# Mutating a minibinder against an archaeal NusA-like factor

The binder covered a surface of helix, strand and loop on the archaeal NusA-like transcription termination signal-binding factor, where hydrophobic side chains lay beside charged ones. Structures and effects on binding were estimates from computation, and none was measured.

Target sequence: MRAFDTQTIRDIIQFEKLSKCSVVDSVFDGDTLYFVVKTKNIYDLIGKDGANIKRISAKVGKNLKVYLYSKDLNRFLSNVFQRKVKRFEVYEEDGRKMIRLFVLSRDKRFIVGQKGNNIKIMGEFLKRQFSITKIDIVELK

Starting design, 82 residues: MTAEEERKEFEESLIRIFKIFLKQYGIKVSDEELKKMVEKQLDKLAAKRASADSSDSEKLDKLLDELLEDLLKEFQEIKKKQ

Backbone model:
């Protein structure tokens, strides 16, 4: 197993203790821990001006980004892409489940992230939580 | 909260966290088998705490690391057989 096996598990344990949230999924990119969480109030977890999540981040010793879990795909896409996906289509090709995201041209950079880092991370969450194996982005405008 | 309730909550947390790990690495372990594996490690942890001064937080951290390492080794062996 890779170097983050034990440490990432310990980081999740510490995060759950500090936040009182349940982690459903995680990705570590070498700098930032991305957590999909279950909580009754994501705004309390983040806190005013991000104060609470920054406090937790300091104690964990890594940058944190948190996203609210939902079993509903539409809600989940809204949570992870901050309501910038205007519509989506789910389709199958050769037995593989795929998604097409329709976004405004001005929002594509946010969806993809620098050097594609955001869409890569969210793709891992979509694969594990919704069995989506490929993400296509269609620009509107 | 009783010690028994604390153990049950910790057990449930570990099971949830290890399901994330198992899914990421494509390791197939049934819920029942995972629960038995976690319970076995928690029994070992409890026995080691009972034979030592239980208030030492540094020792508790080392015991937690041993628990996590042992579970990860077991998962690696299961993956090799799949």
């Amino acid at each position: 197993m890779r170097a983050f096996d034990t440490q990432t598990i310990r980081d999740i344990i510490q995060f759950e203790k500090l936040s009182k949230c349940s982690v459903v999924d995680s990705v570590f990119d070498g700098d930032t821990l991305y957590f999909v969480v279950k909580t009754k109030n994501i705004y309390d977890l983040i806190g005013k001006d991000g104060a609470n999540i920054k406090r937790i981040s300091a104690k964990v010793g890594k940058n944190l980004k948190v996203y609210l879990y939902s079993k509903d795909l539409n809600r989940f896409l809204s949570n992870v892409f901050q309501r910038k996906v205007k519509r989506f289509e789910v389709y199958e090709e050769d037995g593989r489940k795929m998604i097409r995201l329709f976004v405004l041209s001005r929002d594509k950079r946010f969806i993809v992230g620098q050097k594609g880092n955001n869409i890569k991370i969210m793709g891992e969450f979509l694969k594990r939580q919704f069995s989506i194996t490929k993400i296509d982005i269609v620009e509107l405008k | 909260m009783t010690a028994e309730e604390e153990r049950k909550e910790f057990e449930e947390s570990l099971i949830r966290i290890f399901k994330i790990f198992l899914k990421q690495y494509g390791i197939k372990v049934s819920d029942e088998e995972l629960k038995k594996m976690v319970e076995k490690q928690l029994d070992k942890l409890a026995a080691k705490r009972a034979s030592a001064d239980s208030s030492d937080s540094e020792k508790l951290d080392k015991l937690l690391d041993e628990l996590l390492e042992d579970l990860l080794k077991e998962f690696q062996e299961i993956k090799k057989k799949q």

The starting design's helix 1 ran across the target's helical I9, I12, I13 and E16, strand S22 to S26, loop residue F4 and, on another helix, R128. Binder helix 3 lay against target T6, I9 and R10. Each candidate carried mutations in the running best, initially the starting design, and was kept only where stated.

## 1. F21L/Q24R

Variant F21L/Q24R, altered in helix 1, had lower predicted affinity than the running best. L21 reached target F4 and I9, where phenylalanine had made no lasting contact. R24 kept glutamine's hydrogen bond to the target S26 backbone and added a salt bridge to D25, but brought positive charge near target R128. Repulsion may have offset the gains.

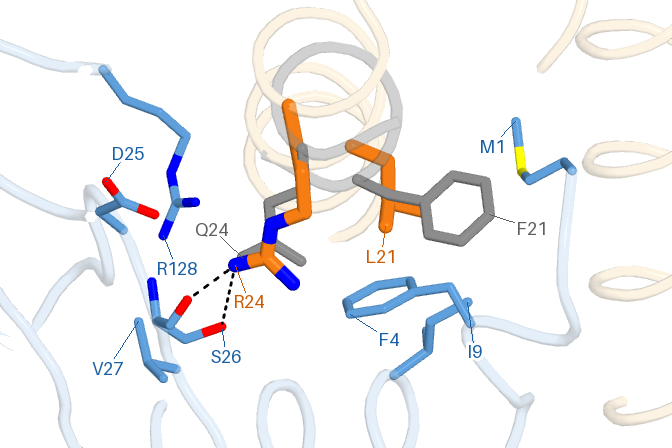
Q24R and F21L near target F4, I9, D25, S26 and R128, with old side chains gray, new ones orange and target residues blue. These views use one predicted model apiece and draw its polar contacts as dashes; some don't hold up in repeat predictions, and the text doesn't count them.

## 2. K23M/L72M

The predicted effect of K23M/L72M was to strengthen binding, and both mutations were carried forward. M23 gave up lysine's hydrogen bond to the target R128 backbone but still leaned on that residue, now without a like charge. In helix 3, M72 extended leucine's contact with target I9 to D5 and T6. Binder Q24 also gained a hydrogen bond to target D25. Either mutation could have been responsible.

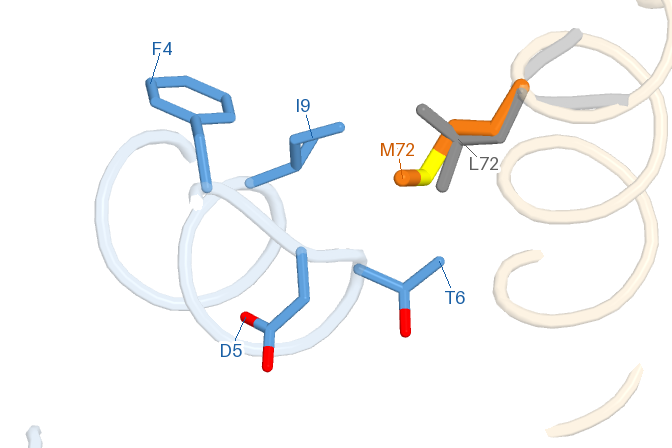
L72M beside target F4, D5, T6 and I9.

## 3. F21L/M72L

Of the running best and the F21L/M72L variant, the running best was the better predicted binder. Both leucines contacted target F4 and I9, but position 72 lost D5 and T6, and binder Q24 lost its bond to target D25. Methionine's longer reach may have suited this edge of the site.

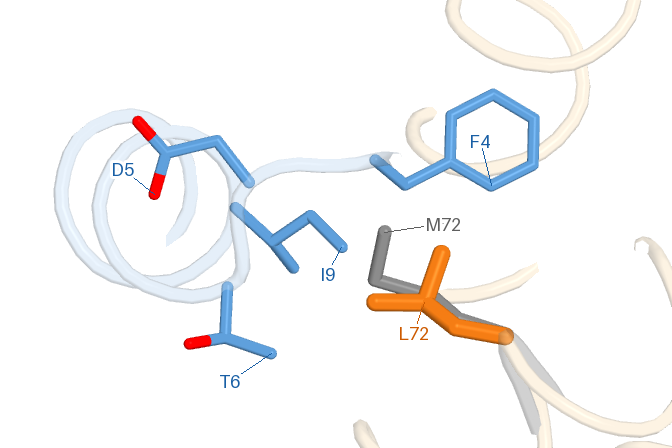
M72L beside target F4, D5, T6 and I9.

## 4. D65L/L68M

Variant D65L/L68M had much lower predicted affinity than the running best. Leucine could not replace the salt bridge from binder D65 to target R10, and only grazed that arginine. Nearby in helix 3, M68 kept target I9 and exchanged T6 for R10. The lost charge pairing was a plausible cause.

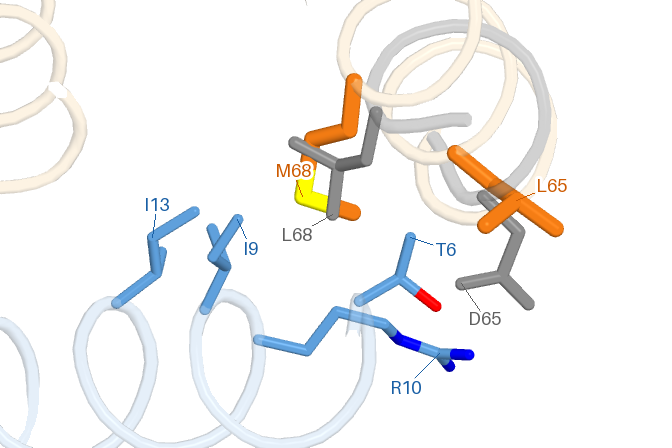
L68M and D65L facing target T6, I9, R10 and I13.

## 5. Y25V/L68H

Y25V/L68H was predicted to weaken binding sharply. Binder Y25 had rested against target F4 and hydrogen-bonded to its backbone, and the short valine did neither. H68 retained target I9 but lost T6, and its polar ring was probably a poor match for this hydrophobic patch.

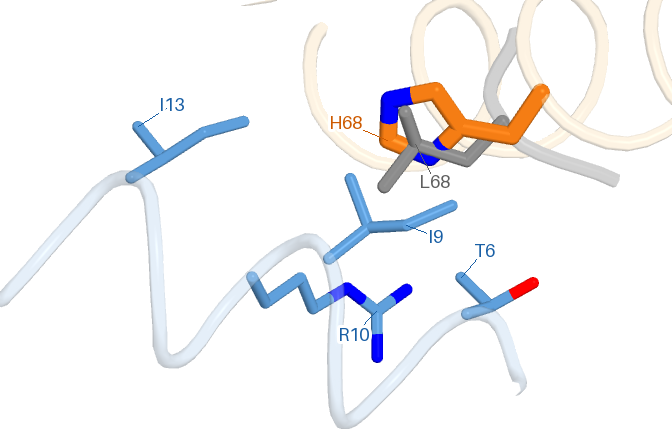
L68H facing target T6, I9, R10 and I13.

## 6. I17M/E69L

Between the running best and I17M/E69L, the prediction strongly favored the running best. M17 kept target I9 and I12 but lost I13, while L69 settled against target T6, which glutamate had only brushed. Binder Q24 lost its bond to target D25, and Y25 its packing against F4, suggesting a disturbance along helix 1.

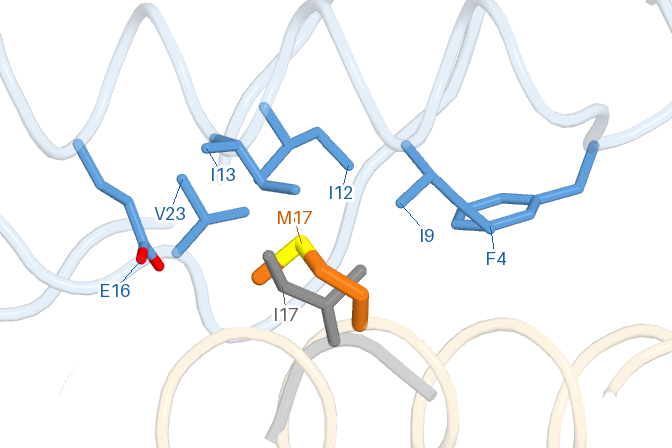
I17M among target F4, I9, I12 and I13.

## 7. Q24M/M72L

Variant Q24M/M72L fell far below the running best in predicted affinity. L72 still contacted target T6 and I9, trading D5 for F4. M24, however, lacked the amide through which glutamine had bonded to target D25 and the S26 backbone, and this polar strand probably needed such a partner.

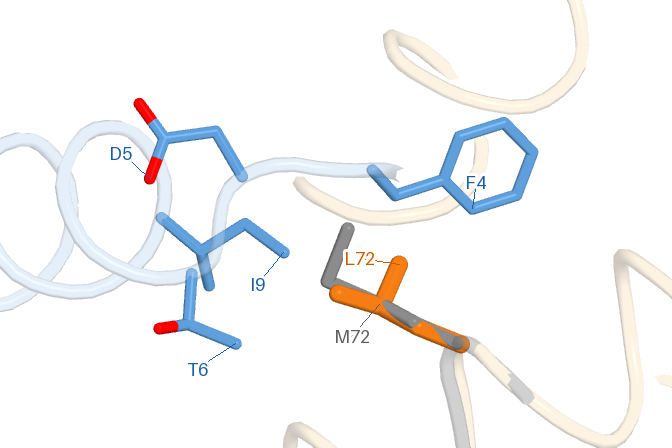
M72L beside target F4, D5, T6 and I9.

## 8. R16Y

R16Y was computed to weaken binding greatly. Binder R16 had formed a salt bridge with target E16 and lain against S22. With neutral tyrosine, the binder could not be placed reliably. This single mutation suggested that the long, charged arginine anchored helix 1.

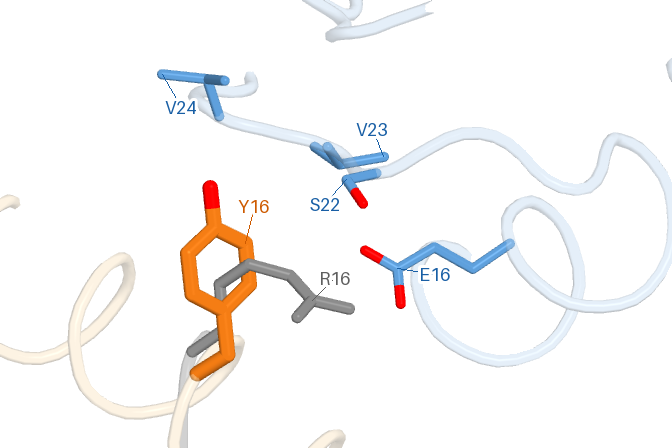
R16Y near target E16, S22, V23 and V24.

## 9. I17L/F21K

Of the running best and the I17L/F21K variant, the former was by far the better predicted binder. Binder I17 had contacted target I9, I12 and I13, and F21 had contacted F4. The variant's placement was too uncertain to assign contacts, although a charged lysine may have been costly in such hydrophobic surroundings.

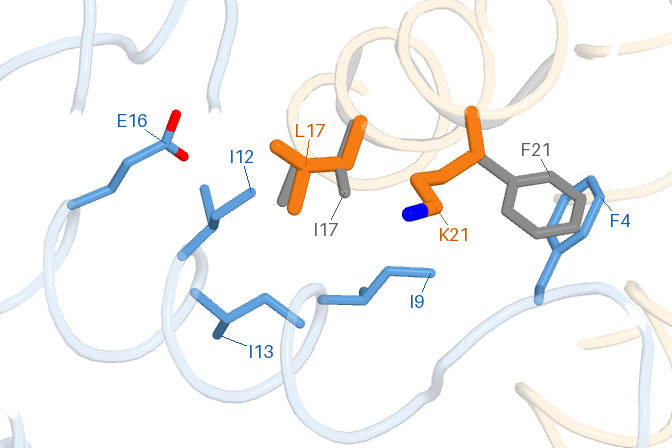
I17L and F21K near target F4, I9, I12 and I13.

## 10. Q24L/L64A

Variant Q24L/L64A had lower predicted affinity than the running best. L24 retained only target F4, losing R128 and the hydrogen bonds to D25 and S26. In helix 3, A64 no longer reached target R10. The result again suggested that hydrophobic contact could not replace glutamine's polar bonds.

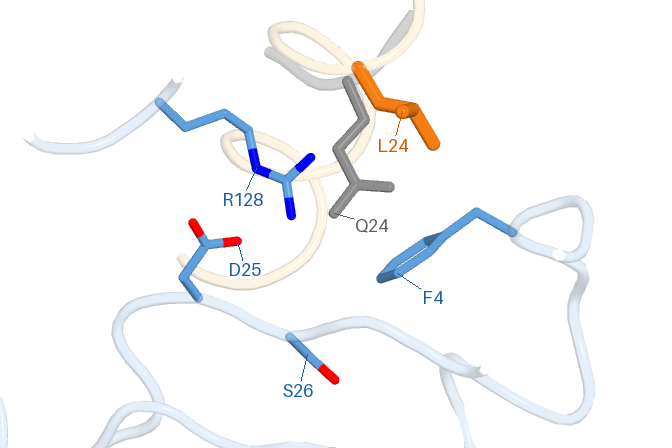
Q24L near target F4, D25, S26 and R128.

## 11. R16N/I20N

The modelled effect of R16N/I20N was a large loss of binding. N16 was too short and lacked the charge to pair with target E16. Binder I20 had nestled against target F4, V23, V24 and D25, whereas polar N20 only skimmed the last two. Binder Q24 also lost its hydrogen bonds, consistent with a looser hold on the strand.

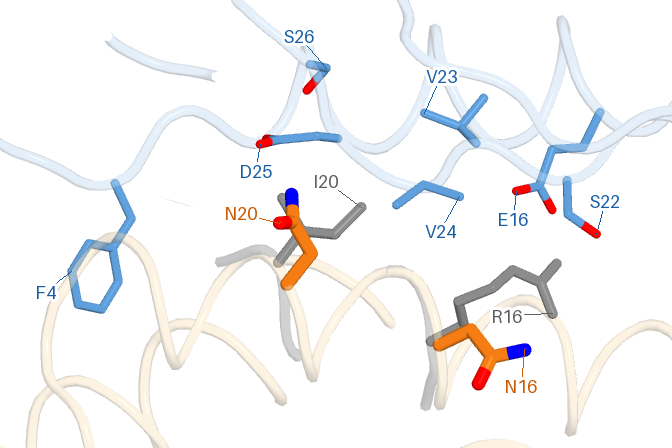
I20N and R16N near target F4, E16 and strand S22 to S26.

## 12. L68F

Of the running best and the L68F variant, the variant was the better predicted binder and became the running best. F68 kept leucine's contacts with target T6 and I9 and added I13. The larger nonpolar ring probably covered this helical face more fully, and the gain belonged to this mutation alone.

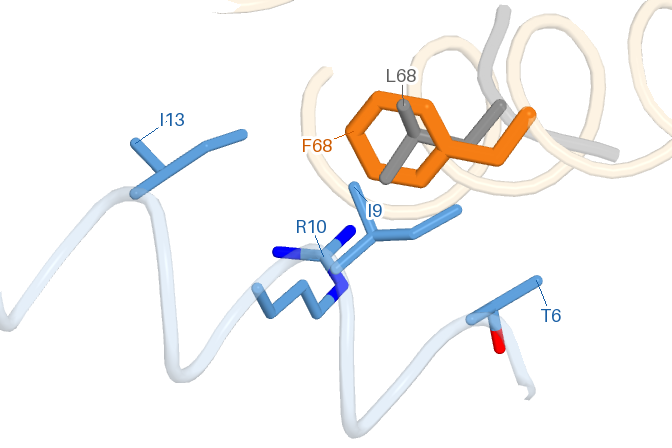
L68F facing target T6, I9, R10 and I13.

## 13. D65T/M72A

Variant D65T/M72A had far lower predicted affinity than the running best. T65 offered target R10 a neutral hydrogen bond in place of a salt bridge. A72 contacted target F4 instead of I9, and binder I17 and I20 lost F4. Weaker electrostatics and reduced packing could both have contributed.

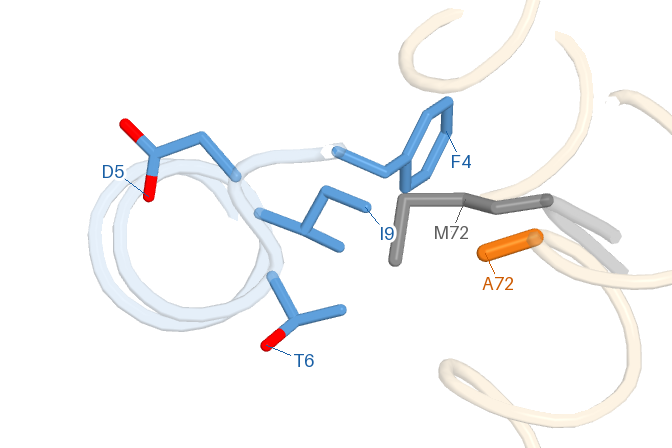
M72A beside target F4, D5, T6 and I9.

## 14. Y25M/L64D

Y25M/L64D left predicted binding about the same, and the running best was retained. M25 lost tyrosine's backbone hydrogen bond and close packing with target F4. D64, like the leucine before it, was only marginally in contact with target R10. The contacts did not explain why the loss at position 25 was tolerated.

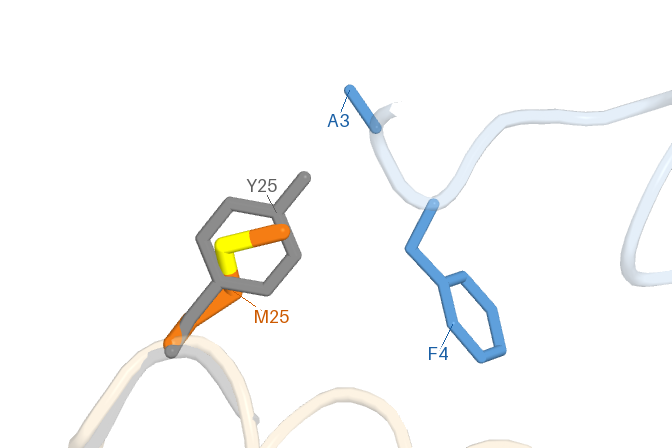
Y25M beside target A3 and F4.

## 15. R16Y/F21L

Between the running best and R16Y/F21L, the running best was predicted to bind much better. The mutations replaced the binder's salt-bridge partner for target E16 and a ring that had contacted target F4. No dependable binding arrangement emerged, as with R16Y alone, so the missing arginine was probably enough to explain the result.

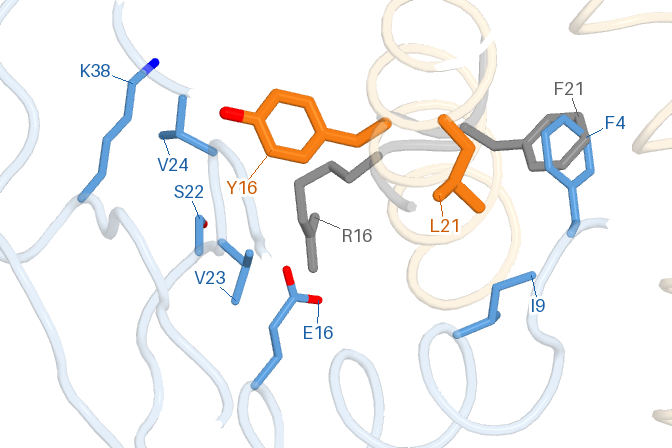
R16Y and F21L near target F4, I9, E16 and S22.

## 16. M23T/D65H

Variant M23T/D65H was well below the running best in predicted affinity. Binder M23 had spanned target D25 and R128, but the shorter threonine made only glancing contact with R128. H65 lost the salt bridge to target R10, as the earlier replacements of D65 had.

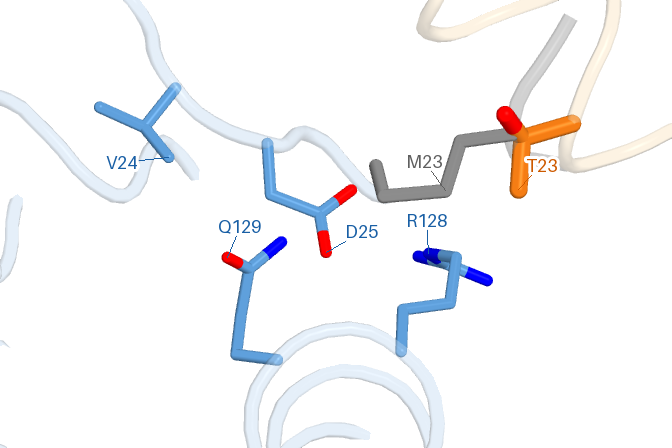
M23T near target V24, D25, R128 and Q129.

## 17. I20F/M72E

I20F/M72E was expected to weaken binding considerably. F20 kept the target strand and added I12 and S26, but lost F4. E72 left target I9 for R2, F4 and a hydrogen bond to the A3 backbone. Binder Q24 lost its bond to target D25. The new contacts apparently did not compensate for the displaced ones.

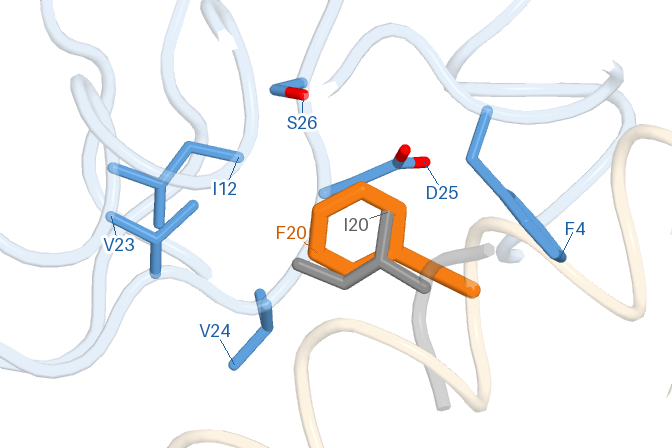
I20F among target F4, I12 and strand V23 to S26.

## 18. I17A/E58K

Of the running best and the I17A/E58K variant, the variant was the better predicted binder, and both mutations were kept. A17 retained target I9 and I12 but released F4 and I13, while binder F68 gained target R10 and M72 gained F4. Position 58, in helix 3, made no persistent contact before or after. Alanine may have let the helices seat better, but a longer-range charge effect from K58 could not be excluded.

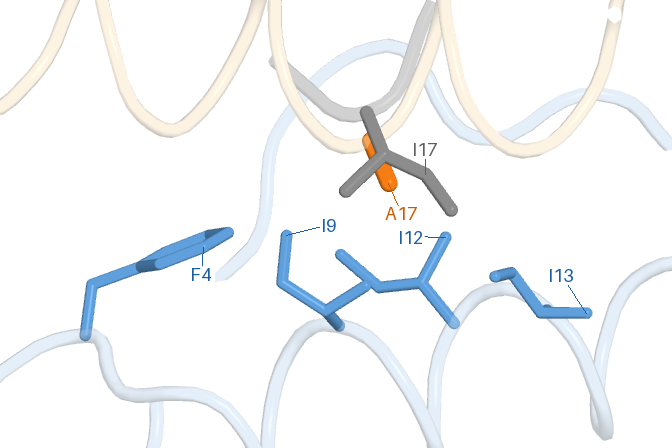
I17A among target F4, I9, I12 and I13.

## 19. F10L/A17W

Variant F10L/A17W had much lower predicted affinity than the running best. In helix 1, L10 largely lost phenylalanine's contact with target I13. W17 added target F4 and V23, but the binder shifted, with its R16 leaving target S22 and its I20 leaving V23 and V24. The bulky ring probably pushed the helix away from the strand.

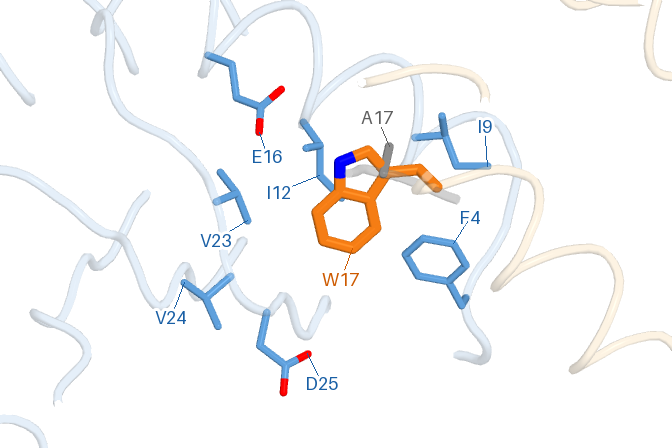
A17W among target F4, I9, I12 and V23.

## The overall best design

Candidate 18 was the overall best, carrying I17A/K23M/E58K/L68F/L72M relative to the start. Its interface was modelled with confidence, and its predicted binding was much stronger than that of the starting design.

Final sequence: MTAEEERKEFEESLIRAFKIFLMQYGIKVSDEELKKMVEKQLDKLAAKRASADSSDSKKLDKLLDELFEDLMKEFQEIKKKQ

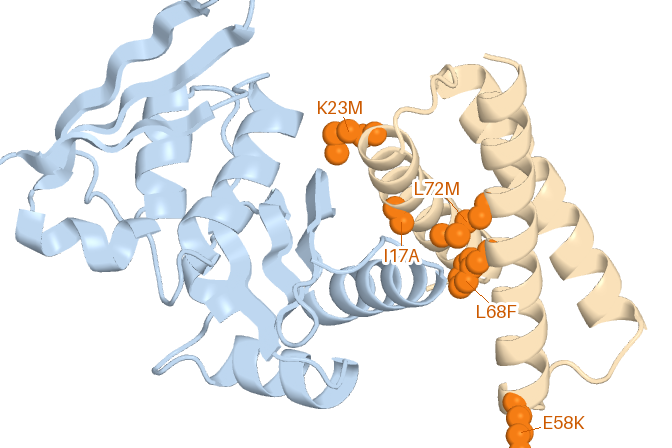
The whole final complex, with the target pale blue, the binder pale orange and side chains that differ from the start as orange spheres.

## What the predictions favored

The predictions favored a hydrophobic center on target F4, I9, I12 and I13. On the binder, this meant a large nonpolar ring at 68, a long, flexible methionine at 72, isoleucine at 20 against the strand, phenylalanine at 21 and, alongside K58, a small alanine at 17. Polar anchors surrounded that center: binder R16 for target E16, D65 and D61 for target R10, and the Q24 amide for target D25 and S26. Neutral M23 appeared to suit target R128, while positions 25 and 64 tolerated one joint change.

The predictions disfavored removing the charges at binder positions 16 and 65, replacing Q24, adding positive charge beside target R128, placing polar residues in the hydrophobic center, and putting bulky rings at 17 or 20. Most of these preferences were inferred from paired mutations, and only those for R16 and F68 rested on single changes.